# Designing a minibinder for a Mesorhizobium 2OG-Fe(II) oxygenase

The target is a 2OG-Fe(II) oxygenase from an unclassified Mesorhizobium.

Target sequence: MARQKAALERHFGRLLGQVEEPQFLHYREGDFFVPHQDGNTPLIHDESRFRKISAVIFLNRQSDNPSPESYAGGSLVLHGPYSGPDLRVAMPALPGSLVAFRSETTHEVTPVTRNERFTIVSWYRGT

Starting binder: RVRVFIFNVGGNLIIVIVEDDDDDPNIRHIRFLEIDDNGDVVVVINVQVIDLAPDEGDRERFRELRDRFRRLSRRFRRHGRRRRRRRRR

All structures and binding changes here are computed, not measured.

## Trial 1: I30K/I45F/F62Y

Determine whether I30K/I45F/F62Y is predicted to retain, exceed or fall short of the starting design's binding.

Result: It falls far short, with no reliable placement on the target. Originally, binder strand residue Ile45 nestles among target Leu78, His79, Gly80, Leu87 and Val89, helix residue Phe62 meets target Ile57 and Leu59, and Ile30 grazes target His11. Extra bulk or polarity may disrupt these sites, but the culprit is unknown.

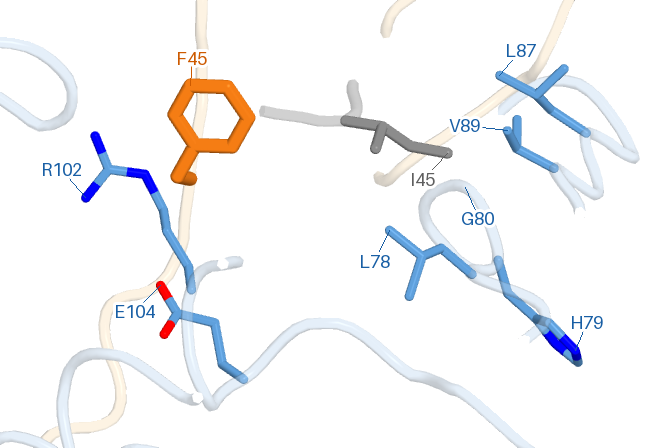
I45F laid onto the earlier pose near target Leu78, Leu87 and Val89, with the old side chain gray, the new orange and the target blue. Only one of the repeated predictions is pictured each time, with dashes for its possible hydrogen bonds; the text counts only contacts that most of the models share.

## Trial 2: D24E/S73A/R86M

Does D24E/S73A/R86M weaken or strengthen the predicted grip?

Result: Neither, it is essentially unchanged. Binder helix position 73 trades its hydrogen bond to target His26 for simple packing, and tail position 86 moves from target Leu25 and Phe33 to Phe32. Loop position 24 makes no lasting contact either way. The starting design remains the current lead.

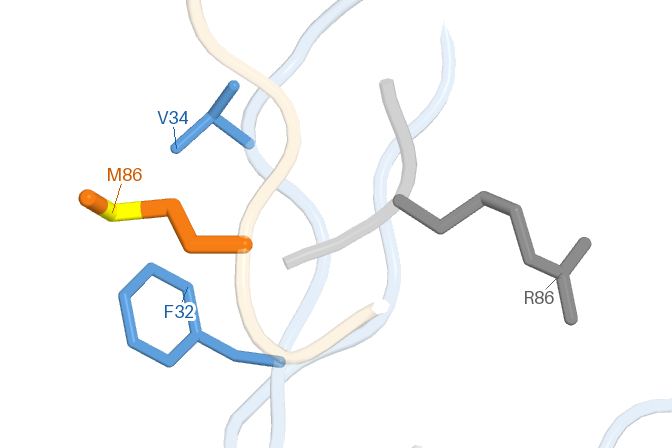
R86M beside target Phe32 and Val34.

## Trial 3: R31V/L52V/R66Q

Does R31V/L52V/R66Q outperform the current lead in predicted binding?

Result: No, it underperforms badly and cannot be placed reliably. In the lead, binder strand residue Arg31 hydrogen-bonds to target His11, loop residue Leu52 touches target Ile57 and Leu98, and helix residue Arg66 reaches target Phe118. Shortening all three may remove too much support.

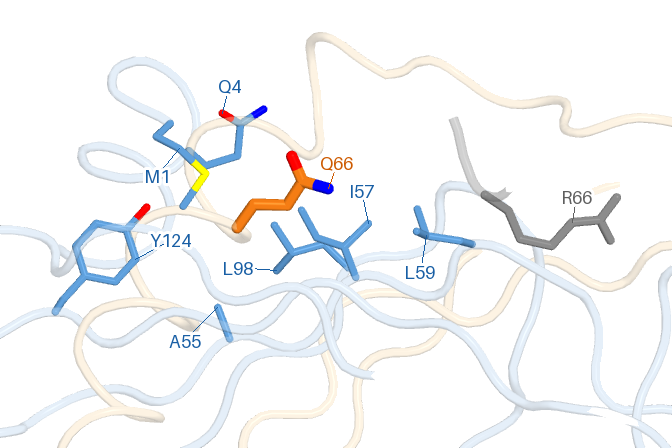
R66Q laid onto the earlier pose, with target Ile57, Leu59 and Leu98.

## Trial 4: Q48I/V49I/F69I

Determine whether Q48I/V49I/F69I retains, exceeds or falls short of the lead's modelled binding.

Result: It far exceeds it and becomes the current lead. On the binder's fourth strand, Ile48 gives up glutamine's hydrogen bonds to the backbone of target Ala7 and Leu8. It keeps its packing against them, His11 and Phe12, and now also rests on target Ala100, whose backbone it still pairs with. Binder Ile49 meets target Pro92 and Val99 more fully than valine did.

On the binder's helix, Ile69 keeps only target Phe24 among its former partners. Better burial of nonpolar surface along the strand plausibly explains the gain, though no substitution is tested alone.

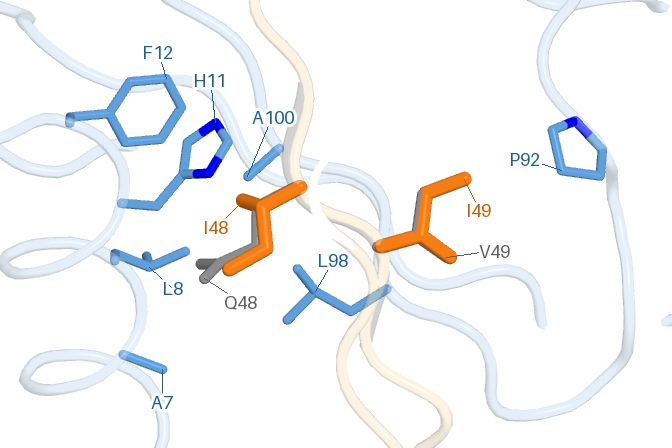
Q48I/V49I among target Ala7, Leu8, His11, Phe12, Pro92 and Ala100.

## Trial 5: I30V/R83E

Is I30V/R83E expected to loosen or tighten the binder's hold?

Result: Neither, so the lead stands. Binder position 30 still only brushes target His11. In the tail, Arg83 skims target Asp31, whereas Glu83 lies against target Phe33. Both positions appear peripheral.

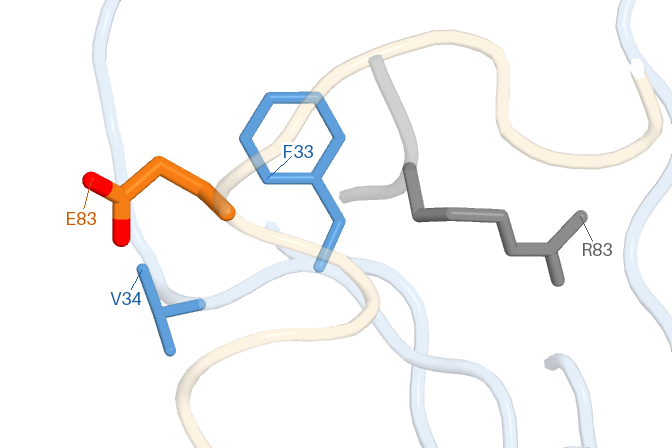
R83E beside target Phe33 and Val34.

## Trial 6: I14W/I50Q/R83N

Is I14W/I50Q/R83N predicted to outperform the current lead?

Result: No, it underperforms by a wide margin. Binder Gln50 keeps its backbone pairing with target Leu98 but loses isoleucine's packing against Leu98 and Gln4. Binder Trp14 adds target Leu87 to its Pro85 contact, and Asn83 drifts free. A polar group in the strand's greasy face is the likeliest cost.

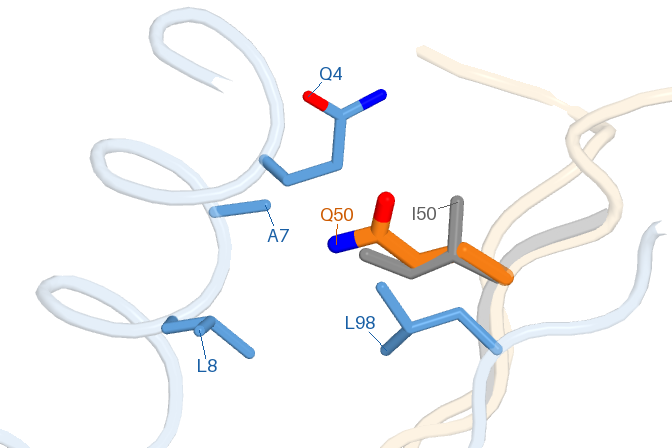
I50Q near target Gln4, Ala7, Leu8 and Leu98.

## Trial 7: L52H/R85W

Determine whether L52H/R85W retains, exceeds or falls short of the lead's computed binding.

Result: It retains it, and the lead stays. Binder His52 loses leucine's packing and its backbone bond to target Gly96. New hydrogen bonds, including one from binder Asp51 to target Ser97, may compensate. Tail position 85 still only grazes target Phe32 and Phe33.

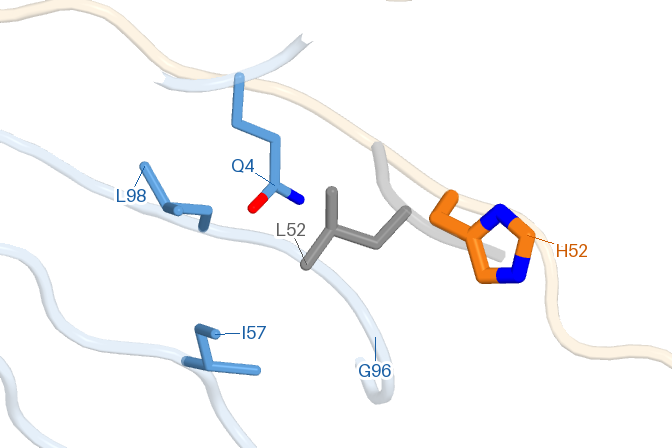
L52H near target Gln4, Ile57, Gly96 and Leu98.

## Trial 8: I27Y/I48L

Does I27Y/I48L weaken or strengthen the modelled grip?

Result: It weakens it. Binder Leu48 no longer fits against target Phe12 and Ala100, and neighbouring Ile49 loses target Val99. Binder Tyr27, replacing a marginal contact, gains a hydrogen bond to target Gln4. Leucine is as nonpolar as isoleucine, so shape may matter here: branching near the backbone suits strands.

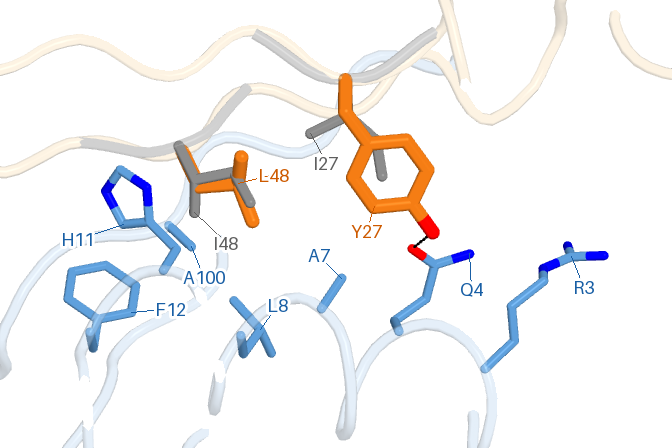
I48L/I27Y with target Gln4, Ala7, Leu8, Phe12 and Ala100.

## Trial 9: N46D/R85E

Does N46D/R85E outperform the current lead in computed binding?

Result: No, they perform alike, and the lead stays. Binder Asp46 keeps asparagine's contacts with target His11 and Phe12 and adds a salt bridge to target Arg102, while position 85 remains marginal. The cost of stripping water from the charges may offset the bridge.

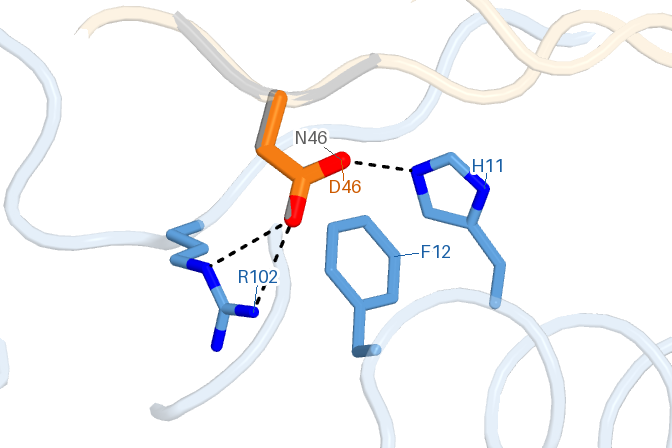
N46D with target His11, Phe12 and Arg102.

## Trial 10: R59W/R70K

Determine whether R59W/R70K retains, exceeds or falls short of the lead's predicted binding.

Result: It retains it without displacing the lead. On the binder's helix, Trp59 covers target Leu59, Pro95 and Gly96, where arginine only skimmed Pro95. Lys70 keeps target Phe118 and adds a salt bridge to target Glu116. Binder Phe62, Arg66 and Ser73 lose contacts, perhaps cancelling these gains.

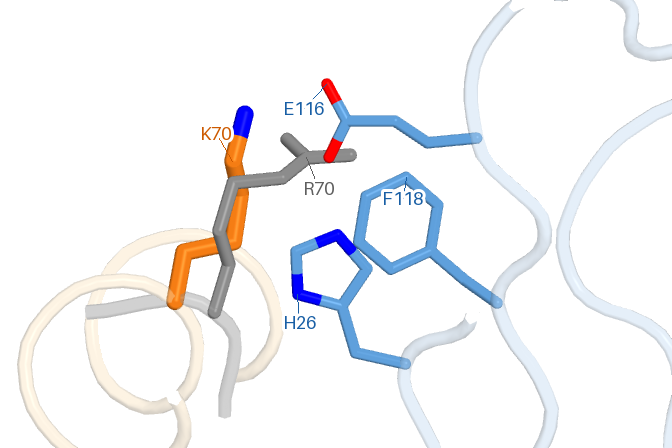
R70K with target His26, Glu116 and Phe118.

## Trial 11: F32Y/L72R

Is F32Y/L72R expected to weaken or strengthen the grip?

Result: It strengthens it, giving a new current lead. Binder strand residue Tyr32 rests on target Leu87 and Val89, as phenylalanine did. Helix position 72 stays clear of the target, though neighbouring Ser73 gains a hydrogen bond to target Arg28. The contacts explain little of the improvement.

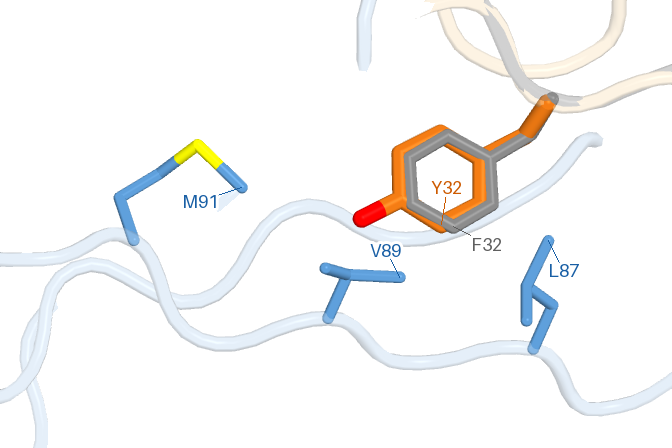
F32Y beside target Leu87, Val89 and Met91.

## Trial 12: Y32E/L52Y

Is Y32E/L52Y predicted to outperform the current lead?

Result: No, it underperforms severely, and the binder shifts. Binder Glu32 loses target Val89, Tyr52 loses leucine's packing and backbone bond, and Ile45 and Phe62 shed contacts too. Trial 7 tolerates a similar loss at position 52, so suspicion falls on charge against a nonpolar patch, or on tyrosine's bulk.

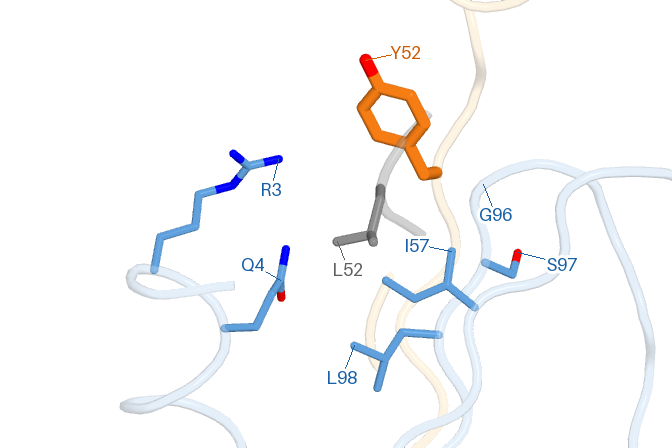
L52Y near target Gln4, Ile57, Gly96 and Leu98.

## Trial 13: V43S/R82L

Determine whether V43S/R82L retains, exceeds or falls short of the lead's modelled binding.

Result: It falls short. Binder tail position 82 exchanges a salt bridge with target Asp31 for contact with target Tyr27, Phe32 and Phe33. Binder Ser43 grazes the target, while Val9 and Asn12 lose target Pro85. Val43 has no steady target contact, so it may instead support the binder's own sheet.

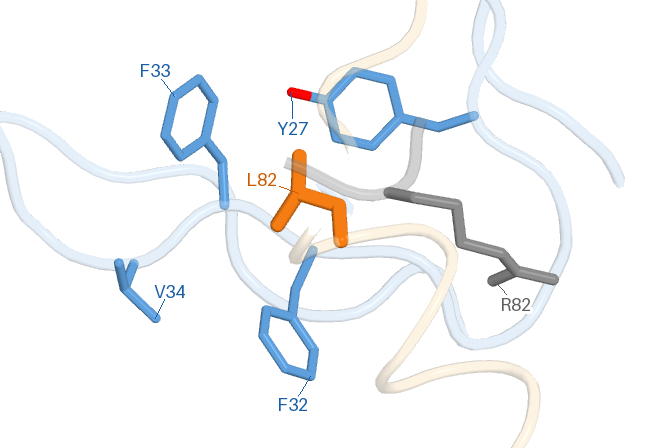
R82L beside target Tyr27, Phe32 and Phe33.

## Trial 14: I27E/R66E/R78K

Does I27E/R66E/R78K loosen or tighten the predicted hold?

Result: It loosens it, although binder Glu27 gains a salt bridge to target Arg10. Binder Glu66 keeps arginine's contacts with target Asn60 and Phe118, and position 78 stays unengaged. Elsewhere, binder Ile48 loses target Leu8 and Ser73 loses target Arg28. Repulsion between Glu66 and nearby target Glu69 may contribute.

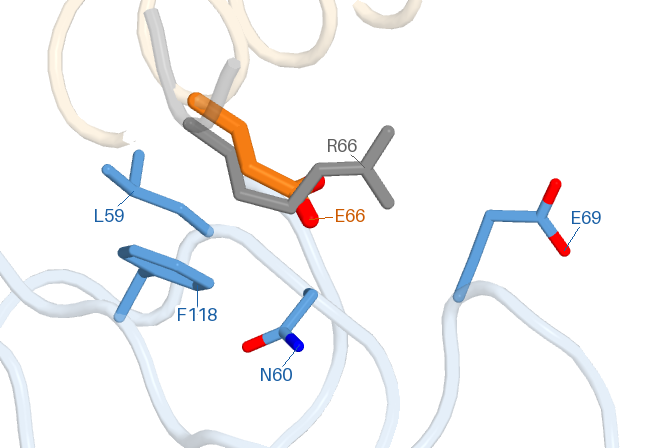
R66E with target Leu59, Asn60, Glu69 and Phe118.

## Trial 15: V43S/N46D/A53I

Does V43S/N46D/A53I outperform the current lead in modelled binding?

Result: No, it underperforms greatly. Binder Asp46 again bridges to target Arg102, and loop residue Ile53 loses alanine's light touch on target Pro95 and Gly96. Binder Ser43 meets target Leu87, but Tyr32 leaves it. Binder Val9 loses target Pro85, and Arg31 loses a hydrogen bond to target His11, suggesting a disturbed sheet.

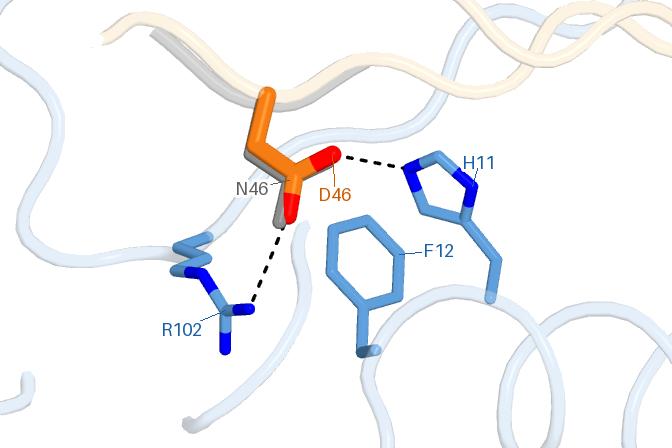
N46D beside target His11, Phe12 and Arg102.

## Trial 16: E34L/V43S/N46D

Determine whether E34L/V43S/N46D retains, exceeds or falls short of the lead's computed binding.

Result: It falls short. Binder strand residue Leu34 adds target Leu87 to its Pro85 contact, and Asp46 bridges to target Arg102 but leaves Phe12. The losses at binder Val9, Arg31 and Tyr32 recur. Every variant carrying V43S fares worse, which implicates it without isolating it.

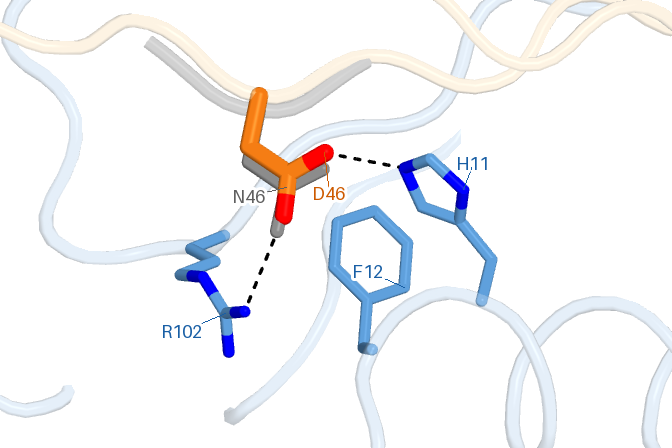
N46D near target His11, Phe12 and Arg102.

## What this target wants from a binder

The best design comes from trial 11. It carries F32Y/Q48I/V49I/F69I/L72R and is predicted, with a confidently modelled interface, to bind far better than the start.

Final binder: RVRVFIFNVGGNLIIVIVEDDDDDPNIRHIRYLEIDDNGDVVVVINVIIIDLAPDEGDRERFRELRDRIRRRSRRFRRHGRRRRRRRRR

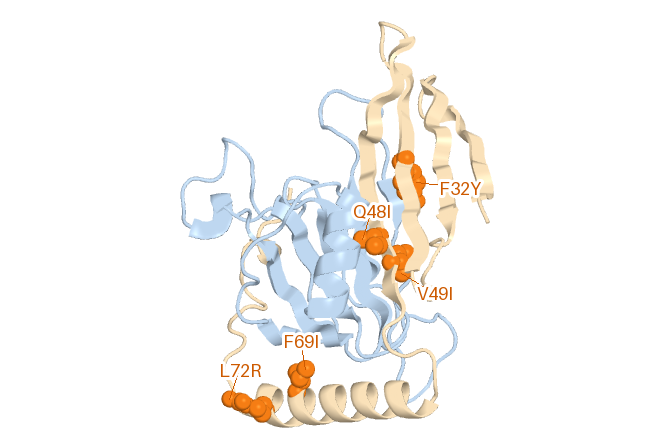
The final complex, with the target pale blue, the binder pale orange and the changed side chains as orange spheres.

The predictions favor a binder strand that pairs with the backbone of target Gly96, Leu98 and Ala100 and presents branched, nonpolar side chains. Binder Ile45 fills the patch around target Leu78, Leu87 and Val89, Ile48 meets target Leu8 and Phe12, Ile49 covers target Pro92 and Val99, and Ile50 rests on target Leu98.

Around this strand, they favor an aromatic at binder position 32 and polar partners for target His11 at binder positions 29, 31 and 46. The binder's helix contributes nonpolar Phe62 and Ile69 against target Ile57 and Phe24, with arginines 66 and 70 reaching target Phe118.

Although these substitutions are tested only in combination, the predictions argue against leucine at binder position 48, polar residues at 43 and 50, and acids at 32 and 66. Tail positions 83, 85 and 86 appear tolerant, and no trial whose substituted residue adds a salt bridge improves predicted binding.